The starting design was a helical minibinder of 89 residues, modelled against a DUF4253 domain-containing protein from Leptospira. All structures and binding effects described here were computed, and none was measured.

Target sequence: MQRIFLVLIFLSLFFSSCSKSEIGGNRDKEVLELVRKFTNSKIEKFYIRSQEASKDGEDILLPSPGISLRMKEDEALDLLGKLRPRLEEWKYTIFLTGYDAEFEGGNYNAFYQVVIVYDQDKYELLRKIGTSAPRYNIDTDSIEKKFKQWEEKYSSMRFVIIDSDSISALLMDPPKNPKQLAKEAYDFCPDAVEQNLGSLEEMEKMILEEHLLPLWWD

Starting binder sequence: PMLRIMARFIEKLRDKLDENPDAVRELVQEVREFLDQLEEQREEHGFGSGRYDDIMDLFREIVANGARYSADEFRDKLEDVLDEIDRLR

This is the structural model for those sequences.
């Protein structure tokens, strides 16, 4: 009887810990219901990579307030597009991180972690993820400063992808001087043009037509 | 993140080879299928300003010669790909 009781207490505490993956906002129940309307994917805790990791090559994952769902790339992008406007009204942020590709059985499958957080500044999220391009001598602070300058000059932005080596920003206003923004984006992130979009004209087109600034350092 | 994707793929193959050294032909077929996907993405997205040409040639070499590899030879070729990726990072 005591051993069964201890097992039940342990399981209850374990479930309380797992169910305490709450986002921390006043509409968490509505957010979870909204997520469930579109997906049955497992909801997990949000973890970030420790900035002190890898003295011997080991990554340390630290929990952070928020939830995470691992989803195929297309499903993740679709969920982000469907949820972002409503979540933003409630002071939640949805973004993609943790890009990973699996090649199994002749199929190329790309995944994201879809992350939902409450009342967090996008630059705090940038610092938590630690986006950088060491090969270009660009650290996270430099990225933050550049995006702050771009928001002042061209358009307010939302970060819809924040990953170790990439940021995709959604422009919330028609950008002022989109040709100059595209040129500055190319100068700051050559790979986004040379390895992905193909030309400066295609970057300008992405900004104007898709309202998107997709930065990626390889 | 193309270099990271390529590295992850090769590292997974190395792990699979270490678990089953007799699987070389199956793993070479995985390389062929991965290369086919990379070639499709290269045509669709314009990636491949020449930067990845040497890596793509290593993949093609593996596919072309894979029927003859021992496990050790295949492992050496996987390491050659990782070395080339590291030179580009």
């Amino acid at each position: 009887m005591q051993r069964i009781f201890l097992v039940l207490i342990f399981l209850s505490l374990f479930f309380s810990s797992c169910s305490k993956s709450e986002i921390g906002g006043n509409r968490d129940k509505e957010v979870l219901e909204l997520v469930r309307k579109f997906t049955n994917s497992k909801i997990e805790k949000f973890y970030i990579r420790s900035q002190e990791a890898s003295k011997d090559g080991e990554d340390i994952l630290l929990p952070s307030p928020g939830i995470s769902l691992r989803m195929k790339e297309d499903e993740a992008l679709d969920l982000l597009g469907k949820l972002r406007p409503r979540l933003e009204e409630w002071k939640y942020t949805i973004f993609l991180t943790g890009y990973d590709a699996e090649f199994e059985g002749g199929n190329y499958n790309a995944f994201y972690q879809v992350v939902i957080v409450y009342d967090q500044d996008k630059y705090e999220l940038l610092r938590k993820i630690g986006t950088s391009a060491p090969r270009y001598n660009i650290d996270t602070d430099s990225i933050e400063k550049k995006f702050k300058q771009w928001e002042e000059k061209y358009s307010s932005m939302r970060f819809v992808i924040i990953d170790s080596d990439s940021i995709s920003a959604l422009l919330m206003d028609p950008p002022k001087n989109p040709k100059q923004l595209a040129k500055e984006a190319y100068d700051f992130c050559p790979d986004a043009v040379e390895q992905n979009l193909g030309s400066l004209e295609e970057m300008e087109k992405m900004i104007l037509e898709e309202h998107l600034l997709p930065l990626w350092w390889d | 993140p193309m270099l990271r994707i390529m590295a992850r793929f090769i590292e997974k193959l190395r792990d699979k080879l270490d678990e089953n050294p007799d699987a070389v032909r199956e793993l070479v077929q995985e390389v062929r299928e991965f290369l086919d996907q990379l070639e499709e993405q290269r045509e669709e997205h314009g990636f491949g300003s020449g930067r990845y040409d040497d890596i793509m040639d290593l993949f093609r070499e593996i596919v072309a010669n894979g029927a003859r590899y021992s496990a050790d030879e295949f492992r050496d070729k996987l390491e050659d790909v990782l070395d080339e990726i590291d030179r580009l990072r």

The binder's N-terminus and first helix lay against target Tyr99, with backbone hydrogen bonds to Asp218 and salt bridges from binder Arg4 and Arg8 to target Asp165 and Asp100. The first two helices covered an aromatic patch formed by target Phe103 and Tyr108. From the third helix, binder Arg51 and Tyr52 reached the target's surface around Arg135, Gln195 and Asp218.

The first mutant, with lysine in place of Glu33 in the second helix, was predicted to bind better. The glutamate had touched target Phe103 and Gly106 and hydrogen-bonded to the latter's backbone, whereas lysine only rested against Gly106. These contacts do not explain the gain, though a positive charge may suit a region near target Glu104. This became the best design so far.

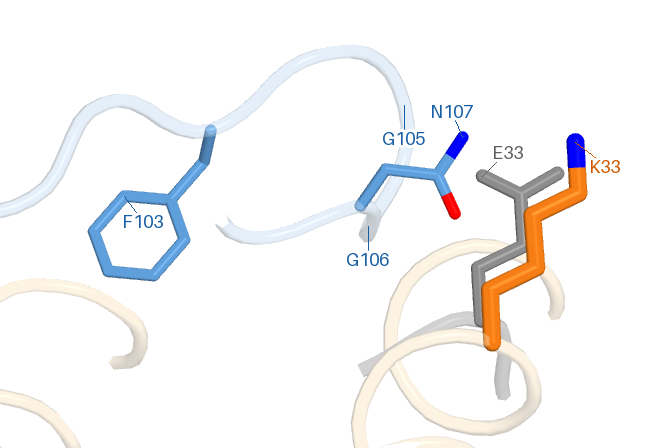
Lysine in place of Glu33 near target Phe103 and Gly106, with the old side chain gray, the new one orange and target residues blue. Each close-up shows one of several predicted models, with close polar atoms joined by dashes; the text counts only contacts that most of the models share.

Arginine in place of the binder's N-terminal Pro1 was expected to reduce affinity. Proline had nestled against target Tyr99, Asp165 and Trp216. Arginine formed salt bridges with Asp163 and Asp165, but the binder shifted, and its Met2 and Leu3 lost their backbone hydrogen bonds to target Asp218. The new charge pairs apparently did not repay that loss.

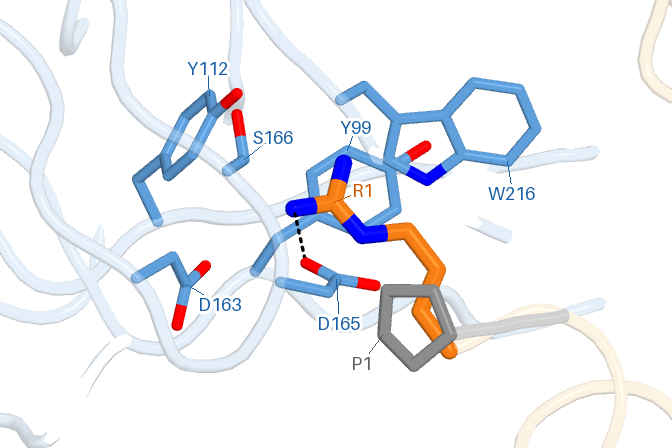
Arginine in place of Pro1 near target Tyr99, Asp163 and Asp165, with the old binder laid onto the new pose.

With lysine in place of Phe34 in the second helix, predicted affinity stayed about level. Phenylalanine had lain against target Phe103 and Tyr108, while lysine found no lasting partner. Binder Phe9 switched from Phe103 to Tyr108 and binder Lys12 paired with target Glu102, which may have compensated. The mutation was not kept.

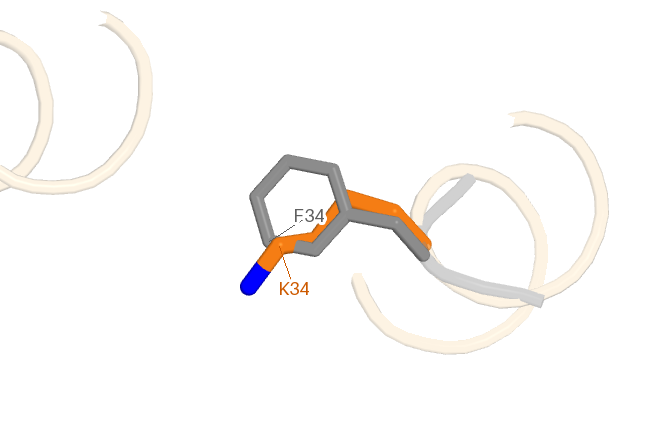
Lysine in place of Phe34, with the old binder laid onto the new pose.

A mutant carrying phenylalanine in place of Tyr52, in the third helix, was predicted to bind worse. The ring still met target Gln195, but without a hydroxyl it could not hydrogen-bond to Asp218, a likely cause of the decline. Binder Leu88 also lost its backbone hydrogen bond to target Arg135.

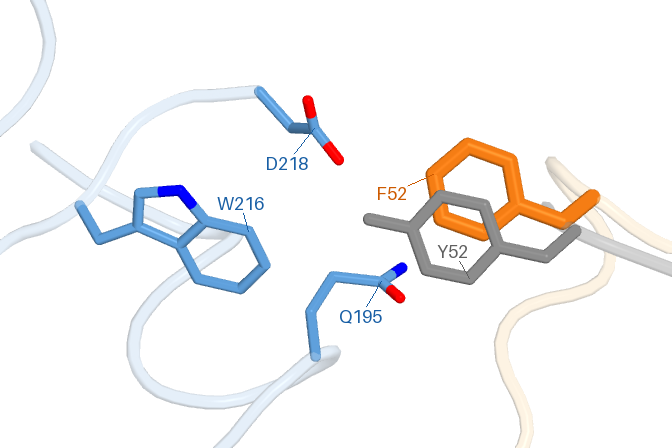
Phenylalanine in place of Tyr52 beside target Gln195 and Asp218.

Next door, glutamate in place of Asp53 made no appreciable difference to predicted binding. Neither acidic side chain engaged the target consistently, and the aspartate stayed.

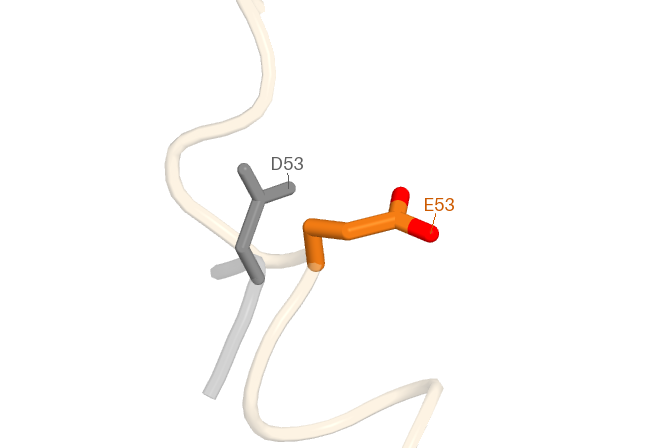
Glutamate in place of Asp53 on the binder.

Combining arginine in place of Pro1 with phenylalanine in place of Arg51 was expected to reduce affinity. Binder Arg51 had formed a salt bridge with target Asp191 and a hydrogen bond to the Asp218 backbone, while lying against the like-charged Arg135. The mutant could not be placed reliably, so its contacts were unknown. Arg1 had already been unfavorable alone, leaving the effect of Phe51 unclear.

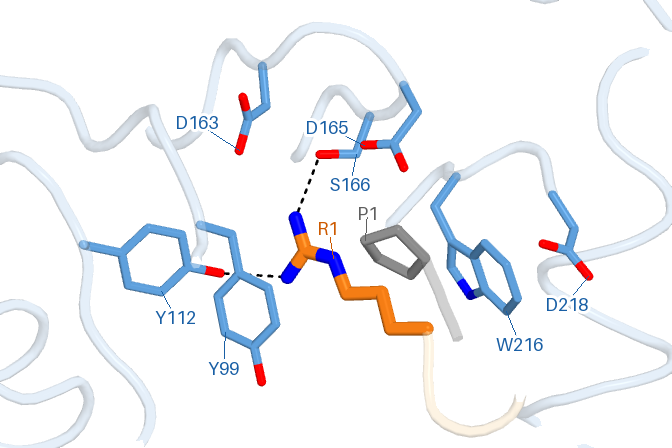
Arginine in place of Pro1 in the double mutant, near target Tyr99, Asp165 and Trp216.

Asparagine in place of Arg51 also gave a mutant predicted to bind worse. The short polar side chain kept none of arginine's contacts. Removing the repulsion from target Arg135 was evidently not enough when nothing replaced the favorable interactions.

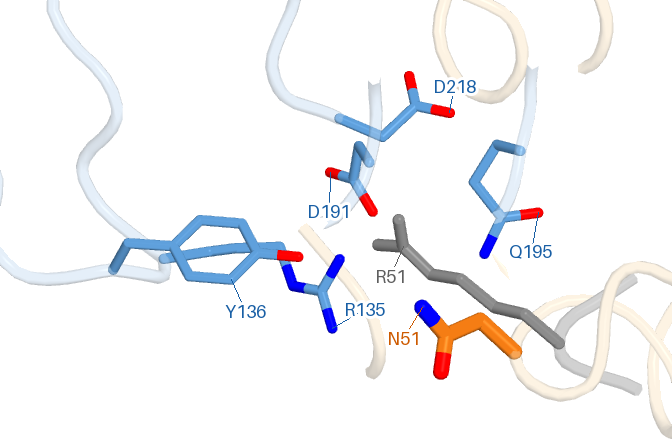
Asparagine in place of Arg51 near target Arg135, Asp191 and Asp218.

In the first helix, tyrosine in place of Arg4 was expected to reduce affinity. Its ring leaned on target Tyr99, but arginine's hydrogen bond to that residue's backbone and its salt bridge with Asp165 were gone. This acidic corner seemed to prefer a positively charged hydrogen-bond donor at position 4.

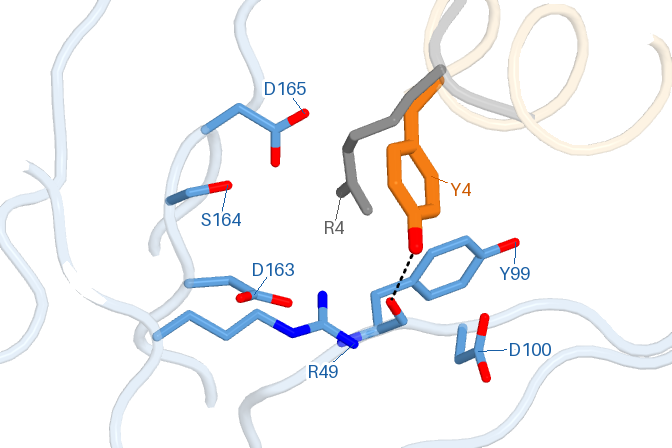
Tyrosine in place of Arg4 near target Tyr99 and Asp165.

Threonine in place of Tyr52 was predicted to bind worse. No dependable binding arrangement emerged, so the new contacts could not be read. Threonine has a hydroxyl but is probably too short to span target Gln195 and Asp218 as tyrosine did. Together with the phenylalanine mutant, this suggested that both ring and hydroxyl mattered.

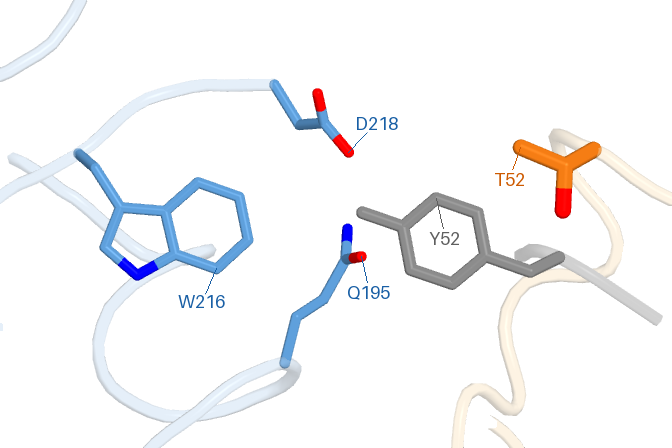
Threonine in place of Tyr52 near target Gln195 and Asp218.

Tryptophan in place of Gln37, together with phenylalanine in place of Arg51, was expected to enhance affinity greatly. In the second helix, glutamine had touched target Tyr108 and hydrogen-bonded to its backbone, whereas the broad indole covered both Tyr108 and Ala101. Phe51 gave up arginine's polar bonds and lay against target Arg135 and Gln195, offering bulk without charge repulsion. Nearby, binder Phe9 moved onto target Tyr108, Glu30 hydrogen-bonded to it, and Lys33 met target Phe103. Neither mutation was tested alone, so the credit could not be divided. Both were carried forward in the best design so far.

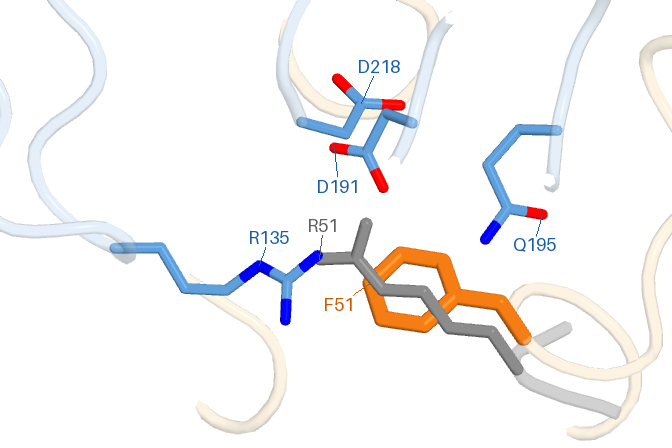
Phenylalanine in place of Arg51 in the double mutant, beside target Arg135 and Gln195.

On this new background, arginine in place of Pro1 was predicted to bind much worse. It retained proline's contacts with target Tyr99 and Trp216, and added hydrogen bonds to Tyr112 and Ser166 and salt bridges to Asp163 and Asp165. Yet the binder shifted again, breaking the backbone bonds to target Asp218 and the bond from binder Arg4 to the Tyr99 backbone. A well-connected side chain can apparently cost more than it brings if it unseats its neighbors.

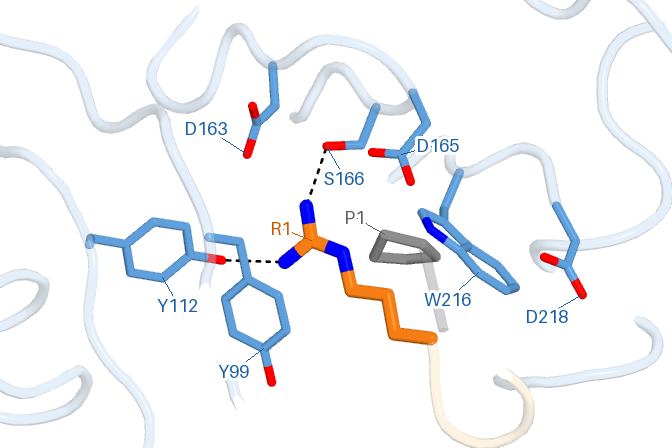
Arginine in place of Pro1 among target Tyr112, Asp163, Asp165 and Ser166.

Valine in place of Leu88, in the fourth helix, was expected to reduce affinity sharply. Both residues only grazed target Arg135, so local contacts offered little explanation. The binder did shift, with Pro1 leaving target Tyr99, Ile5 leaving Asp100 and Phe9 leaving Tyr108. Valine, branched near the backbone and less suited to helices, may have disturbed the binder's own structure.

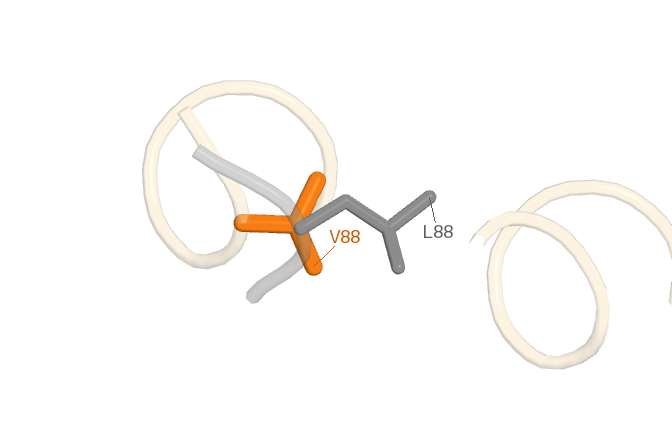
Valine in place of Leu88 on the binder.

With tyrosine in place of Glu30 in the second helix, the design was predicted to bind better. Glutamate's hydrogen bond to target Tyr108 gave way to ring contacts with both Phe103 and Tyr108. Covering this aromatic pair plausibly counted for more than an exposed polar bond. The mutant became the best design so far.

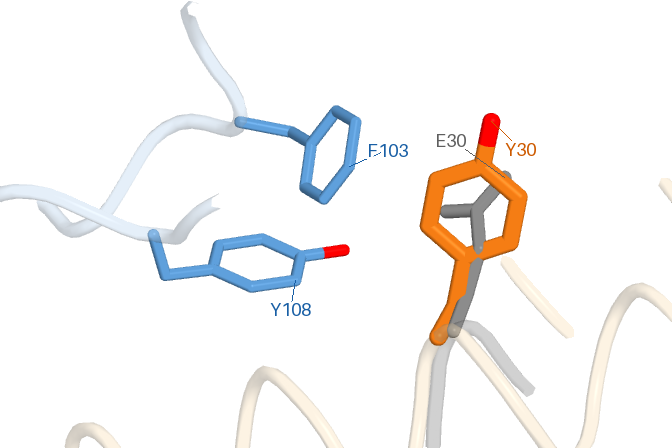
Tyrosine in place of Glu30 against target Phe103 and Tyr108.

Leucine in place of Phe34 was expected to reduce affinity substantially. Like phenylalanine, it touched target Tyr108, but binder Tyr30 lost contact with that ring. Since lysine had been tolerated here earlier, Phe34 may have become important only once Tyr30 and Trp37 surrounded it.

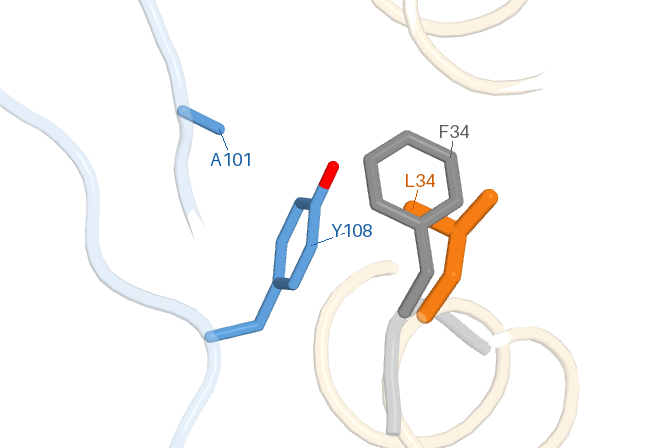
Leucine in place of Phe34 near target Ala101 and Tyr108.

A mutant with tyrosine in place of Phe9 and lysine in place of Arg89 was predicted to bind far worse. Phe9 had rested on target Tyr108, but Tyr9 met Phe103 instead. Binder Tyr30 also left Tyr108, and Lys33 left Phe103. At the binder's C-terminus, either residue 89 merely brushed target Arg135. The rearranged aromatic cluster pointed toward Tyr9 as the cause, although neither mutation was isolated.

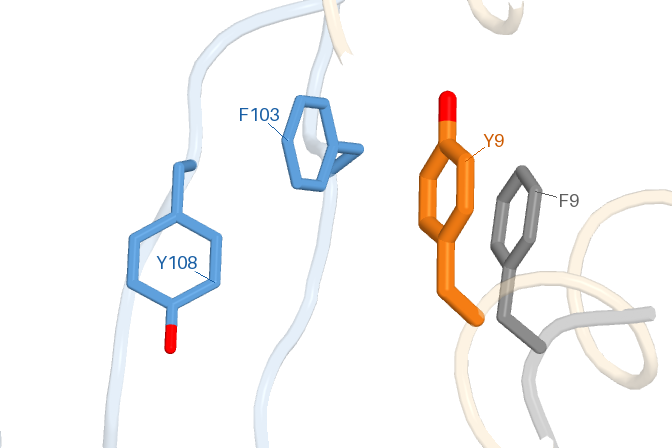
Tyrosine in place of Phe9 in the double mutant, near target Phe103 and Tyr108.

Phenylalanine in place of His45, in the second helix, left predicted affinity essentially unchanged. Histidine had skimmed target Glu73 and Asn196, and phenylalanine skimmed Gln195 and Asn196, probably too lightly to matter. The histidine was retained.

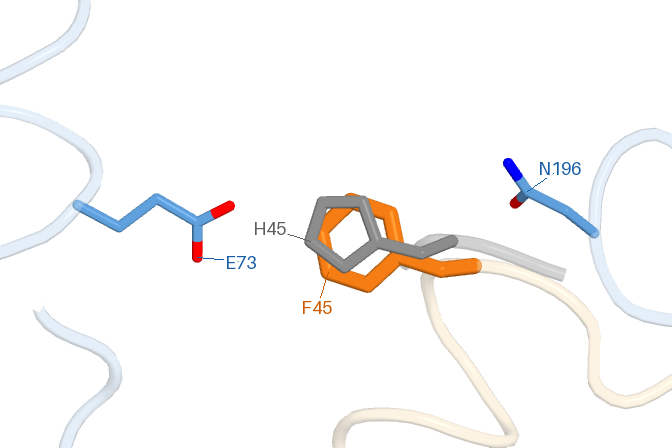
Phenylalanine in place of His45 near target Glu73 and Asn196.

The best design overall carried Tyr30, Lys33, Trp37 and Phe51. It had a confidently modelled interface and was predicted to bind far better than the starting design.

Final binder sequence: PMLRIMARFIEKLRDKLDENPDAVRELVQYVRKFLDWLEEQREEHGFGSGFYDDIMDLFREIVANGARYSADEFRDKLEDVLDEIDRLR

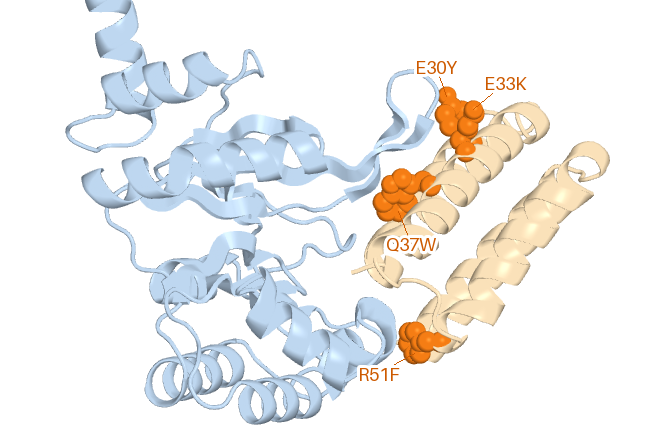
The final complex, with the target pale blue, the binder pale orange and side chains that differ from the start as orange spheres.

For this target, the predictions favor covering Phe103 and Tyr108 with aromatic side chains: binder Phe9, Tyr30, Phe34 and Trp37, with Lys33 alongside. At the N-terminus they favor a compact Pro1, which leaves the binder backbone bonded to target Asp218, and a positive Arg4 facing target Asp163 and Asp165. Near target Gln195 they favor Phe51, at least when paired with Trp37, and a tyrosine at 52 whose hydroxyl reaches Asp218.

The predictions argue against arginine at binder position 1, tyrosine at 4, asparagine at 51, phenylalanine or threonine at 52 and valine at 88. Once the aromatic cluster is assembled, they also disfavor leucine at 34 and the pairing of Tyr9 with Lys89. The substitutions tried at the peripheral positions 45 and 53 offered no predicted advantage.